Side chain by side chain: a minibinder against NifU

The target is the nitrogen fixation protein NifU from Ureaplasma.

Target sequence: MALSKDPLVLRSIIMEHYERPKYKLNQQQIEQLANHLTKHNKTESCIDDITIHLILENEMIKEVYFSGTGCAIATSSTDIICSSVLNSSIDQALNIIDNYLKMVSGDQYSEDHLNELIAFYNVKNQPNRIKCATIGIKTLKECLIDGR

Starting minibinder: NFDIFRMARELILNPDEGLVERFRQQLREMIRRHRRGESGLNREEFIALLREFLQLVADPFIDNPELFNRVEAVFEEVMREAEQ

Backbone model:
């Protein structure tokens, strides 16, 4: 089912994933993870400091989480991308990620498989927010590429 | 204490022409309550809470840059007033 572009629905998605992220771990939870891949990025221009935690099995994403700090945009977009790629192949996840990056940069994109990531489709009109909307997703991309 | 998630939801899910003024009044009330000792926070913690509240109200308006900028401008105005 395609996600509504009603601004009230999209804002609600952002707020829910910021207030109650499903894929954000604290330090104790990270220490309990099995051996896993990590990638870390932070921005110099805002407080975003995101680490991705990834467990792959046979080129499939078995577990994916994040930790760190972020604004509402960075936290919600990272939580949603984790939800979107869980149980996907690396190639399927990279396709979702690349399509999302096209959307936020203002290039041609497909809404297929973006689901709740559509909440950020207008970020292209606020260039100062593009870094927040992409830090977690780019970090996941780096982690997936390293894990191939 | 302040439930900034509930307060922000009320603002961003009811975005009418008075939203910016309602945000201003909520900031002023939060500051007033803090000065009366009703927040339970020290100065640094309270400023961090106000900045988180700003993010919660402003960030979801990625579809409306003008409203985003006005919300940020009101925040800075109120913070300047409070420094007096």
């Amino acid at each position: 089912m395609a996600l509504s572009k009603d601004p009230l629905v999209l804002r609600s998605i952002i707020m829910e994933h910021y207030e109650r992220p499903k894929y954000k771990l604290n330090q104790q939870q990270i220490e309990q993870l099995a051996n896993h891949l990590t990638k870390h990025n932070k921005t110099e221009s805002c407080i975003d400091d995101i680490t991705i935690h990834l467990i792959l099995e046979n080129e499939m994403i078995k577990e994916v989480y994040f930790s760190g700090t972020g604004c509402a945009i960075a936290t919600s977009s990272t939580d949603i991308i984790c939800s979107s790629v869980l149980n996907s192949s690396i190639d399927q996840a990279l396709n979702i990620i690349d399509n999302y990056l096209k959307m936020v940069s203002g290039d041609q994109y497909s809404e297929d498989h973006l689901n709740e990531l559509i909440a950020f489709y207008n970020v292209k009109n606020q260039p100062n927010r593009i870094k927040c909307a992409t830090i977690g997703i780019k970090t996941l991309k780096e982690c997936l590429i390293d894990g191939r | 204490n302040f439930d900034i998630f509930r307060m922000a939801r009320e603002l961003i899910l009811n975005p009418d022409e008075g939203l910016v003024e309602r945000f201003r009044q909520q900031l002023r009330e939060m500051i007033r309550r803090h000065r009366r000792g009703e927040s339970g926070l020290n100065r640094e913690e309270f400023i961090a809470l106000l900045r988180e509240f700003l993010q919660l109200v402003a960030d979801p308006f990625i579809d409306n840059p003008e409203l985003f900028n006005r919300v940020e401008a009101v925040f800075e105005e109120v913070m300047r007033e409070a420094e007096q």

Every structure and every effect on binding described here is a computational prediction, not a measurement.

Q: If we mutate the binder from P to L at position 60, do we lose affinity?

A: No, we gain a great deal of predicted affinity. P60, in helix 3, rests against the target's R11 and M15, while leucine meets I14 and M15. Elsewhere, binder D16 gains a salt bridge to target R11, and binder I12, P15 and F61 give up contacts. Leucine probably fills this nonpolar patch better, and it generally suits a helix better than proline. This variant becomes the parent sequence, the best design so far and the base for further mutations.

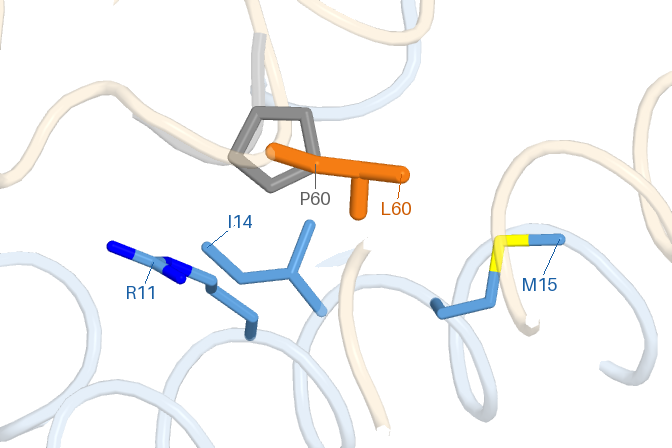
P to L at position 60, with the old side chain in gray, the new one in orange and target residues R11, I14 and M15 in blue. These views use one predicted model apiece and draw its polar contacts as dashes; the discussion ignores those that don't recur across predictions.

Q: Does L to G at position 27 favour or disfavour binding to the target?

A: It strongly favours binding in the model. Neither residue at this helix 2 position makes lasting contact with the target. Farther away, binder E52 gains a hydrogen bond to target Y18, and binder I62 and F68 settle against target Q126. The backbone bond from I62 to Q126 and the D16 salt bridge disappear. The effect may be indirect, and the contacts do not show how glycine causes it. G27 joins L60 in the parent sequence.

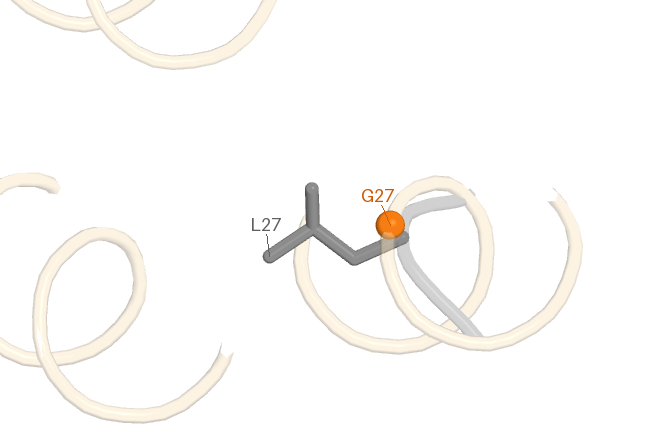
L to G at position 27, with the old binder laid onto the new pose and no target residue near enough to draw.

Q: What is the net effect on binding of L to F at position 56?

A: Essentially none is predicted. L56, in helix 3, lies against the target's M15 and Y18. Phenylalanine keeps both and reaches target A72, while binder I12 gains contact with M15 and binder L60 stops leaning on target R11. The site seems to accept either hydrophobic side chain without rewarding the extra bulk. The parent sequence keeps L56.

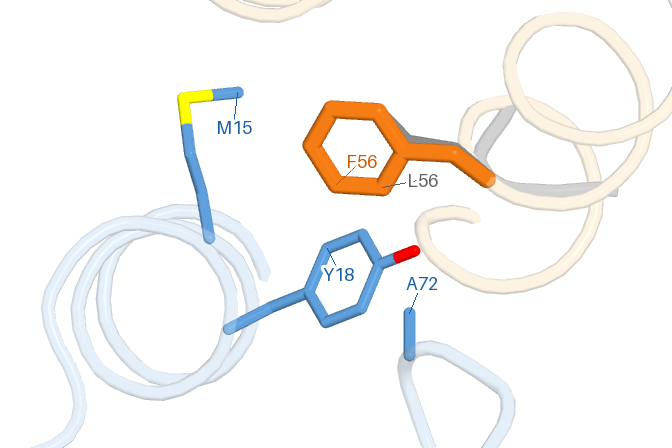
L to F at position 56, beside target residues M15, Y18 and A72.

Q: Does the variant with A to I at position 8 retain, exceed or fall short of the binding of the parent sequence?

A: It is predicted to fall far short. A8, in helix 1, only grazes the target's M15, whereas isoleucine presses against it. Binder L56 loses its own contact with M15, binder E72 loses its salt bridge to target R129, and contacts around target Q126 rearrange. The branched side chain may be crowding a spot that was already well filled. A8 stays.

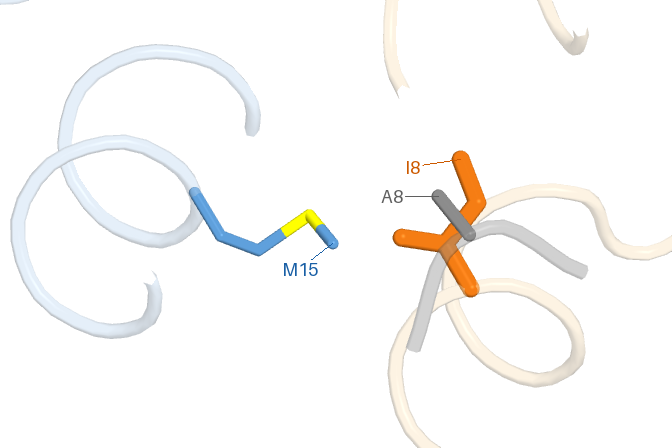
A to I at position 8, beside target residue M15.

Q: What does I to T at position 12 do to binding?

A: It leaves predicted binding about unchanged. I12, in helix 1, sits against the target's R11, while the smaller, more polar threonine merely brushes target L8 and R11. Since loosening this contact costs so little, isoleucine probably contributes little here. The mutation is not carried forward.

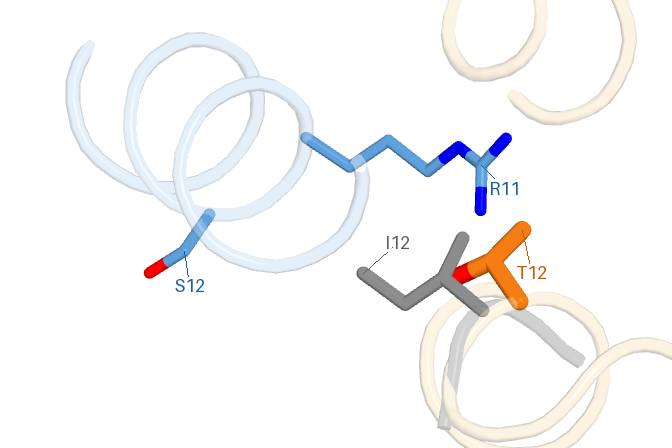
I to T at position 12, with target residues R11 and S12.

Q: Is the variant with L to E at position 60 better, worse or a tie?

A: Far worse, by prediction. L60 nestles against the target's R11, I14 and M15, and its backbone hydrogen bonds to R11. With glutamate the model cannot place the binder reliably, so there are no new contacts to read. A likely cause is the cost of burying a charge against I14 and M15, even with an arginine nearby. L60 stays.

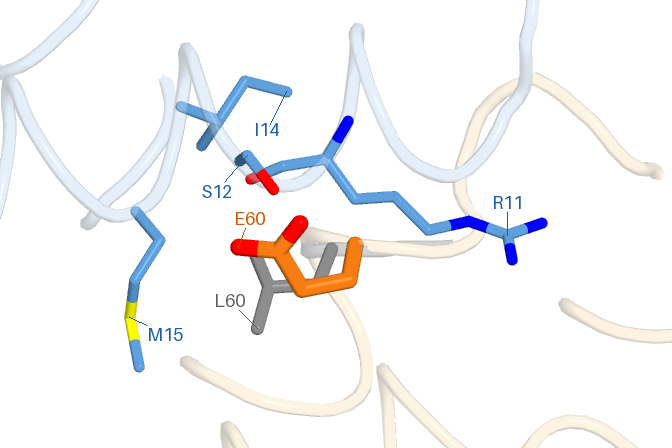
L to E at position 60, laid onto the parent's pose, with target residues R11, S12, I14 and M15.

Q: If we change D to Y at position 59, do we lose affinity?

A: Yes, predicted affinity falls. D59, in helix 3, fits against the target's A72 and I73, hydrogen bonds to the backbone of A72 and forms a salt bridge with target R129. Tyrosine touches all of these and target C71 too, but makes neither polar interaction. Broader contact apparently cannot replace a well placed carboxylate. D59 stays.

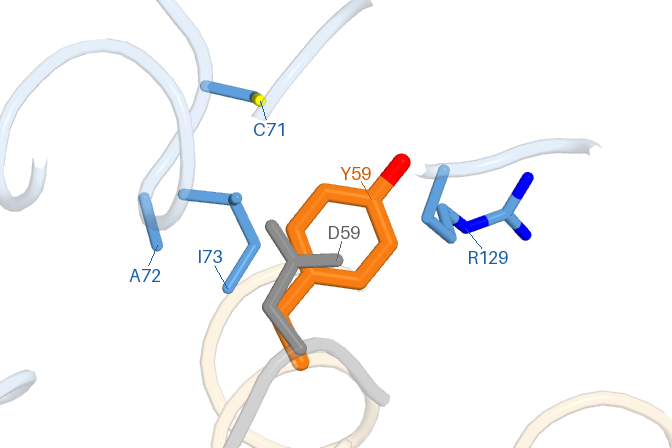
D to Y at position 59, among target residues C71, A72, I73 and R129.

Q: Does D to E at position 59 favour or disfavour binding?

A: It disfavours binding in the model. Glutamate keeps the salt bridge to the target's R129, bonds to the backbone of both A72 and I73, and touches C71, so its own contacts do not explain the loss. In the following binder loop, however, I62 and D63 alter their contacts with target N122, Q126 and R129. The extra methylene may nudge that loop out of place. The parent sequence keeps aspartate.

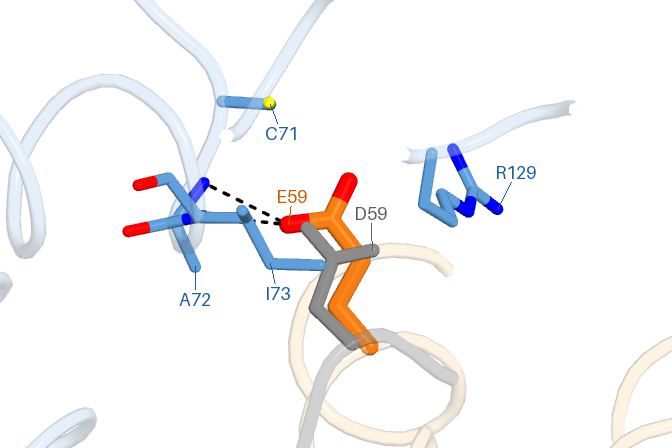
D to E at position 59, among target residues C71, A72, I73 and R129.

Q: What is the net effect when the parent sequence goes from L to E at position 67?

A: A net loss in computed binding. L67, in helix 4, makes only glancing contact with the target's R11, and glutamate finds no lasting partner, despite its opposite charge. The interface says little about why this hurts, though leucine may help support the binder's own fold. L67 stays.

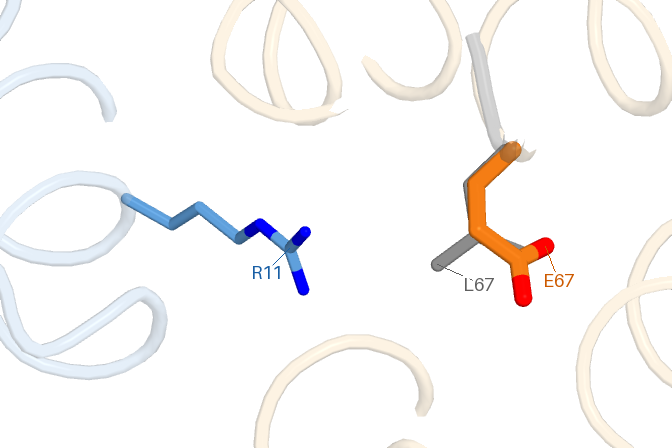
L to E at position 67, near target residue R11.

Q: Does the variant with L to D at position 60 retain, exceed or fall short of the parent's binding?

A: It falls far short in the prediction. As with glutamate, no trustworthy bound arrangement emerges once leucine's contacts with target R11, I14 and M15 are given up. Both acids fail where leucine far outdoes proline, which suggests that this patch needs a substantial nonpolar side chain. L60 is kept.

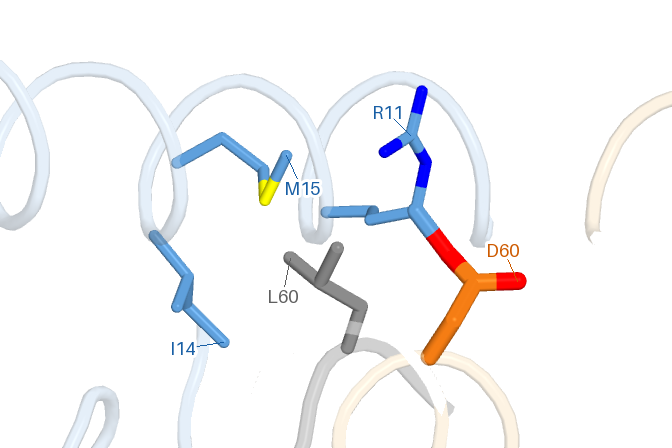
L to D at position 60, with target residues R11, I14 and M15.

Q: How does I to M at position 12 affect binding?

A: It enhances predicted binding. Methionine keeps isoleucine's contact with the target's R11 and extends to target S12. Binder Q55 now meets target C71, binder D59 adds a hydrogen bond to the backbone of target I73, and binder N69 bonds to target Q126, although L60 no longer leans on R11. Because threonine ties with isoleucine, the benefit may come from a longer, unbranched chain more than from hydrophobicity. M12 joins G27 and L60 in the parent sequence.

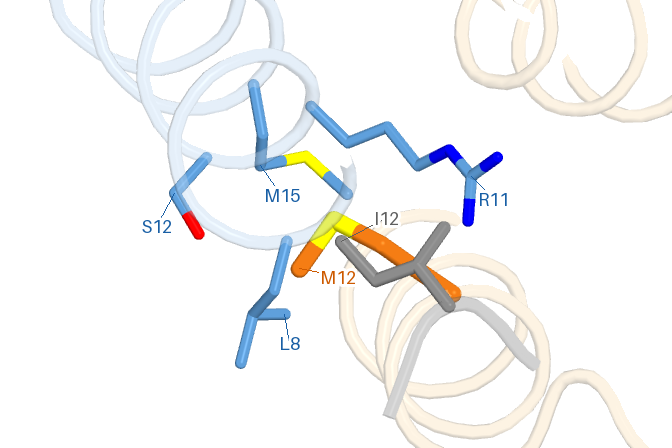
I to M at position 12, with target residues L8, R11, S12 and M15.

Q: Better, worse or tie: which describes E to M at position 72?

A: A predicted tie. Binder E72, in helix 4, forms a salt bridge with the target's R129, while methionine has no stable target contact. Binder Q55 also lets go of target C71, and binder D59 of target A72. The bridge seems dispensable, perhaps because D59 still pairs with the same arginine. E72 stays.

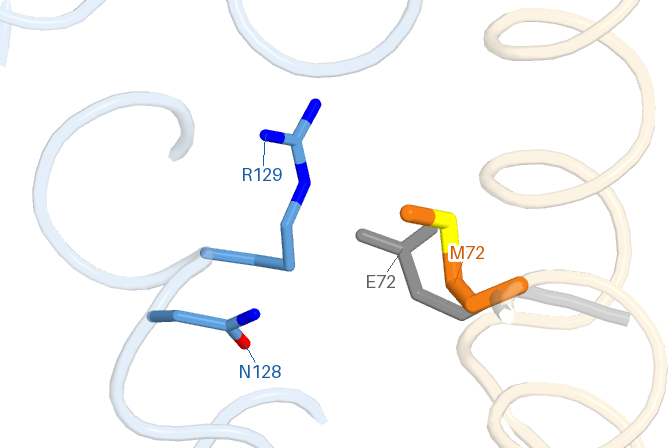
E to M at position 72, near target residues N128 and R129.

Q: If we swap D to Y at position 63, do we lose affinity?

A: Yes, affinity is expected to fall. D63, in the loop after helix 3, forms a salt bridge with the target's R11, and its backbone bonds to target N122. Tyrosine keeps that backbone bond, spreads over target P7, L10, R11, A119, Y121 and N122, and bonds to the backbone of A119. But the salt bridge is gone, and binder I62, while gaining backbone bonds, pulls away from target V123 and R129. Those losses plausibly outweigh the added surface. D63 stays.

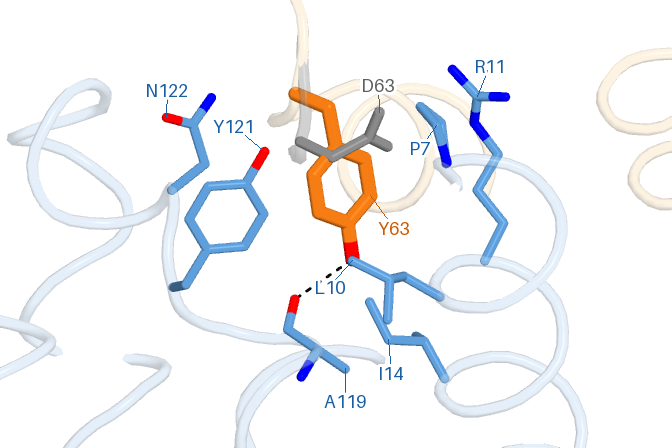
D to Y at position 63, with target residues including P7, L10, R11, A119, Y121 and N122.

Q: Does F to Y at position 5 favour or disfavour binding?

A: It does neither, according to the model. F5, in helix 1, lies against the target's Y18 and E19. Tyrosine does the same and also touches target M15, but its hydroxyl gains no hydrogen bond to the target. The ring that both share probably does the work. The parent sequence keeps F5.

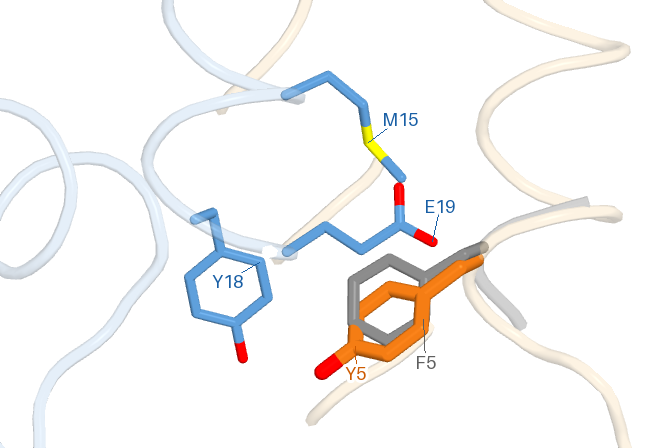
F to Y at position 5, beside target residues M15, Y18 and E19.

Q: What is the net effect of F to Q at position 68?

A: A net loss in predicted binding. F68, in helix 4, covers the target's Q126 and R129. Glutamine hydrogen bonds to Q126 but leaves R129. Binder P65 gains contact with Q126, binder N69 loses its bond there, and binder Q55 parts from target C71. An aromatic face can lie along these long side chains, and a flexible amide appears to be a poor substitute. F68 stays.

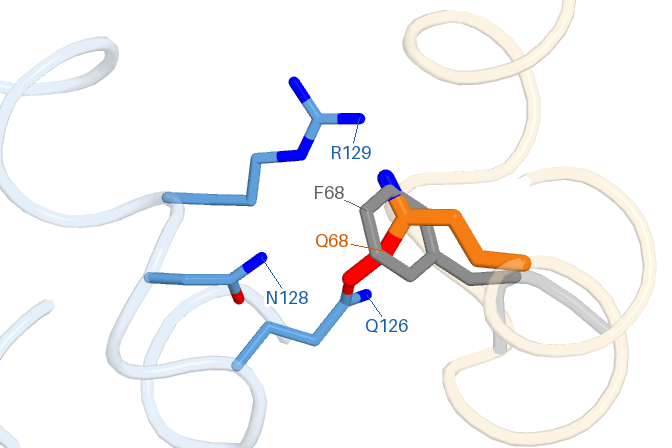
F to Q at position 68, with target residues Q126, N128 and R129.

Q: Does the variant with E to Q at position 72 retain, exceed or fall short of the parent's binding?

A: It retains it in the model. The neutral amide drops the salt bridge to the target's R129 and finds no other lasting partner. As with methionine, binder Q55 and D59 lose their holds on target C71 and A72, respectively. This supports the reading that the binder needs no charge at this position. The parent sequence is unchanged.

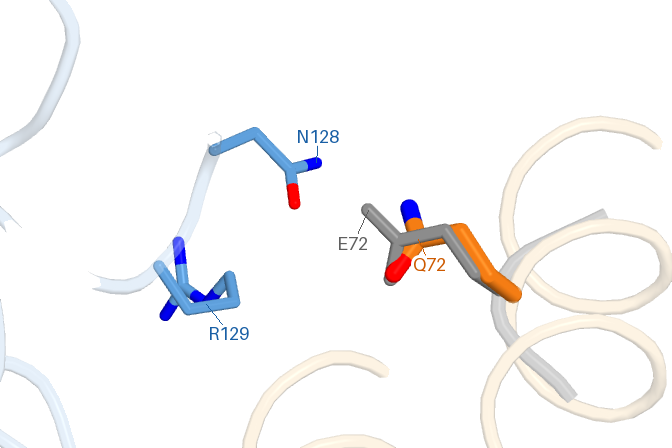
E to Q at position 72, near target residues N128 and R129.

Q: What does P to S at position 65 do to binding?

A: It leaves computed binding much as it was. P65, early in helix 4, rests on the target's N122. Serine instead hydrogen bonds to target N122 and Q126. The backbone of binder I62 also bonds to N122, while binder N69 loses its bond to Q126. On this polar surface the exchange seems roughly even. P65 stays.

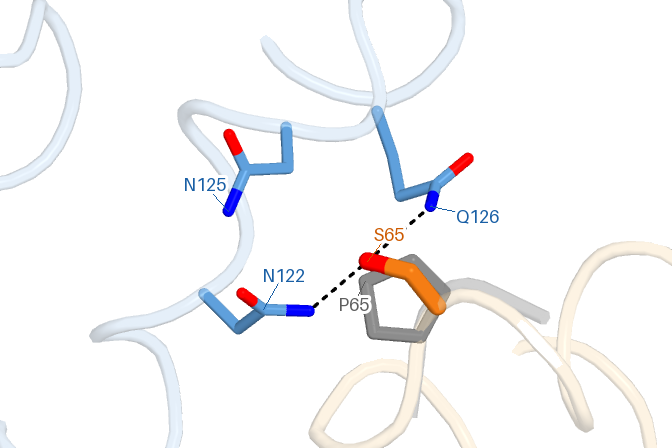
P to S at position 65, with target residues N122, N125 and Q126.

Q: Is the variant with D to W at position 59 better, worse or a tie?

A: Far worse in predicted binding. Tryptophan touches the target's C71, I73, R129 and C132, but forfeits aspartate's salt bridge to R129 and its bonds to the backbone of target A72 and I73. Binder Q55, I62 and D63 lose contacts too, though I62 gains a backbone bond to target Q126. Together with tyrosine and glutamate, this suggests a site that needs both a negative charge and a short side chain. D59 stays.

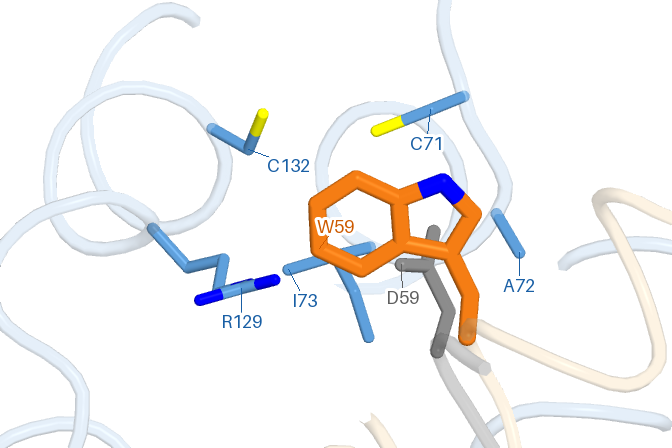
D to W at position 59, among target residues C71, A72, I73, R129 and C132.

The best design overall carries I to M at position 12, L to G at position 27 and P to L at position 60. It is predicted to bind far better than the starting sequence, and its interface is modelled with confidence.

Final sequence: NFDIFRMARELMLNPDEGLVERFRQQGREMIRRHRRGESGLNREEFIALLREFLQLVADLFIDNPELFNRVEAVFEEVMREAEQ

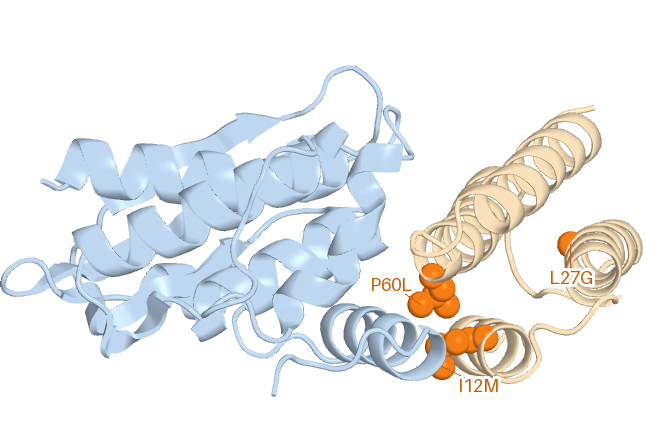
The whole final complex, with the target in pale blue, the binder in pale orange and the side chains that differ from the start as orange spheres.

What does this target want from a binder? The predictions favour an interface centred on helix 3 and the loop after it. They call for a nonpolar leucine at binder position 60, against target I14 and M15, and a short, acidic aspartate at 59, bonding to the backbone of target A72 and I73 and pairing with R129. They also prefer aspartate at 63, opposite target R11, and an aromatic ring at 68, over target Q126 and R129. In helix 1 they favour a long, flexible methionine at 12 and a small alanine at 8. Glycine at 27 and leucine at 67 are preferred too, for reasons the contacts leave open.

The model allows some freedom in the binder: F or Y at 5, L or F at 56, P or S at 65, and E, M or Q at 72. It disfavours acids at 60 and 67, glutamine at 68, and the larger side chains tried at 8, 59 and 63, even when they touch more of the target.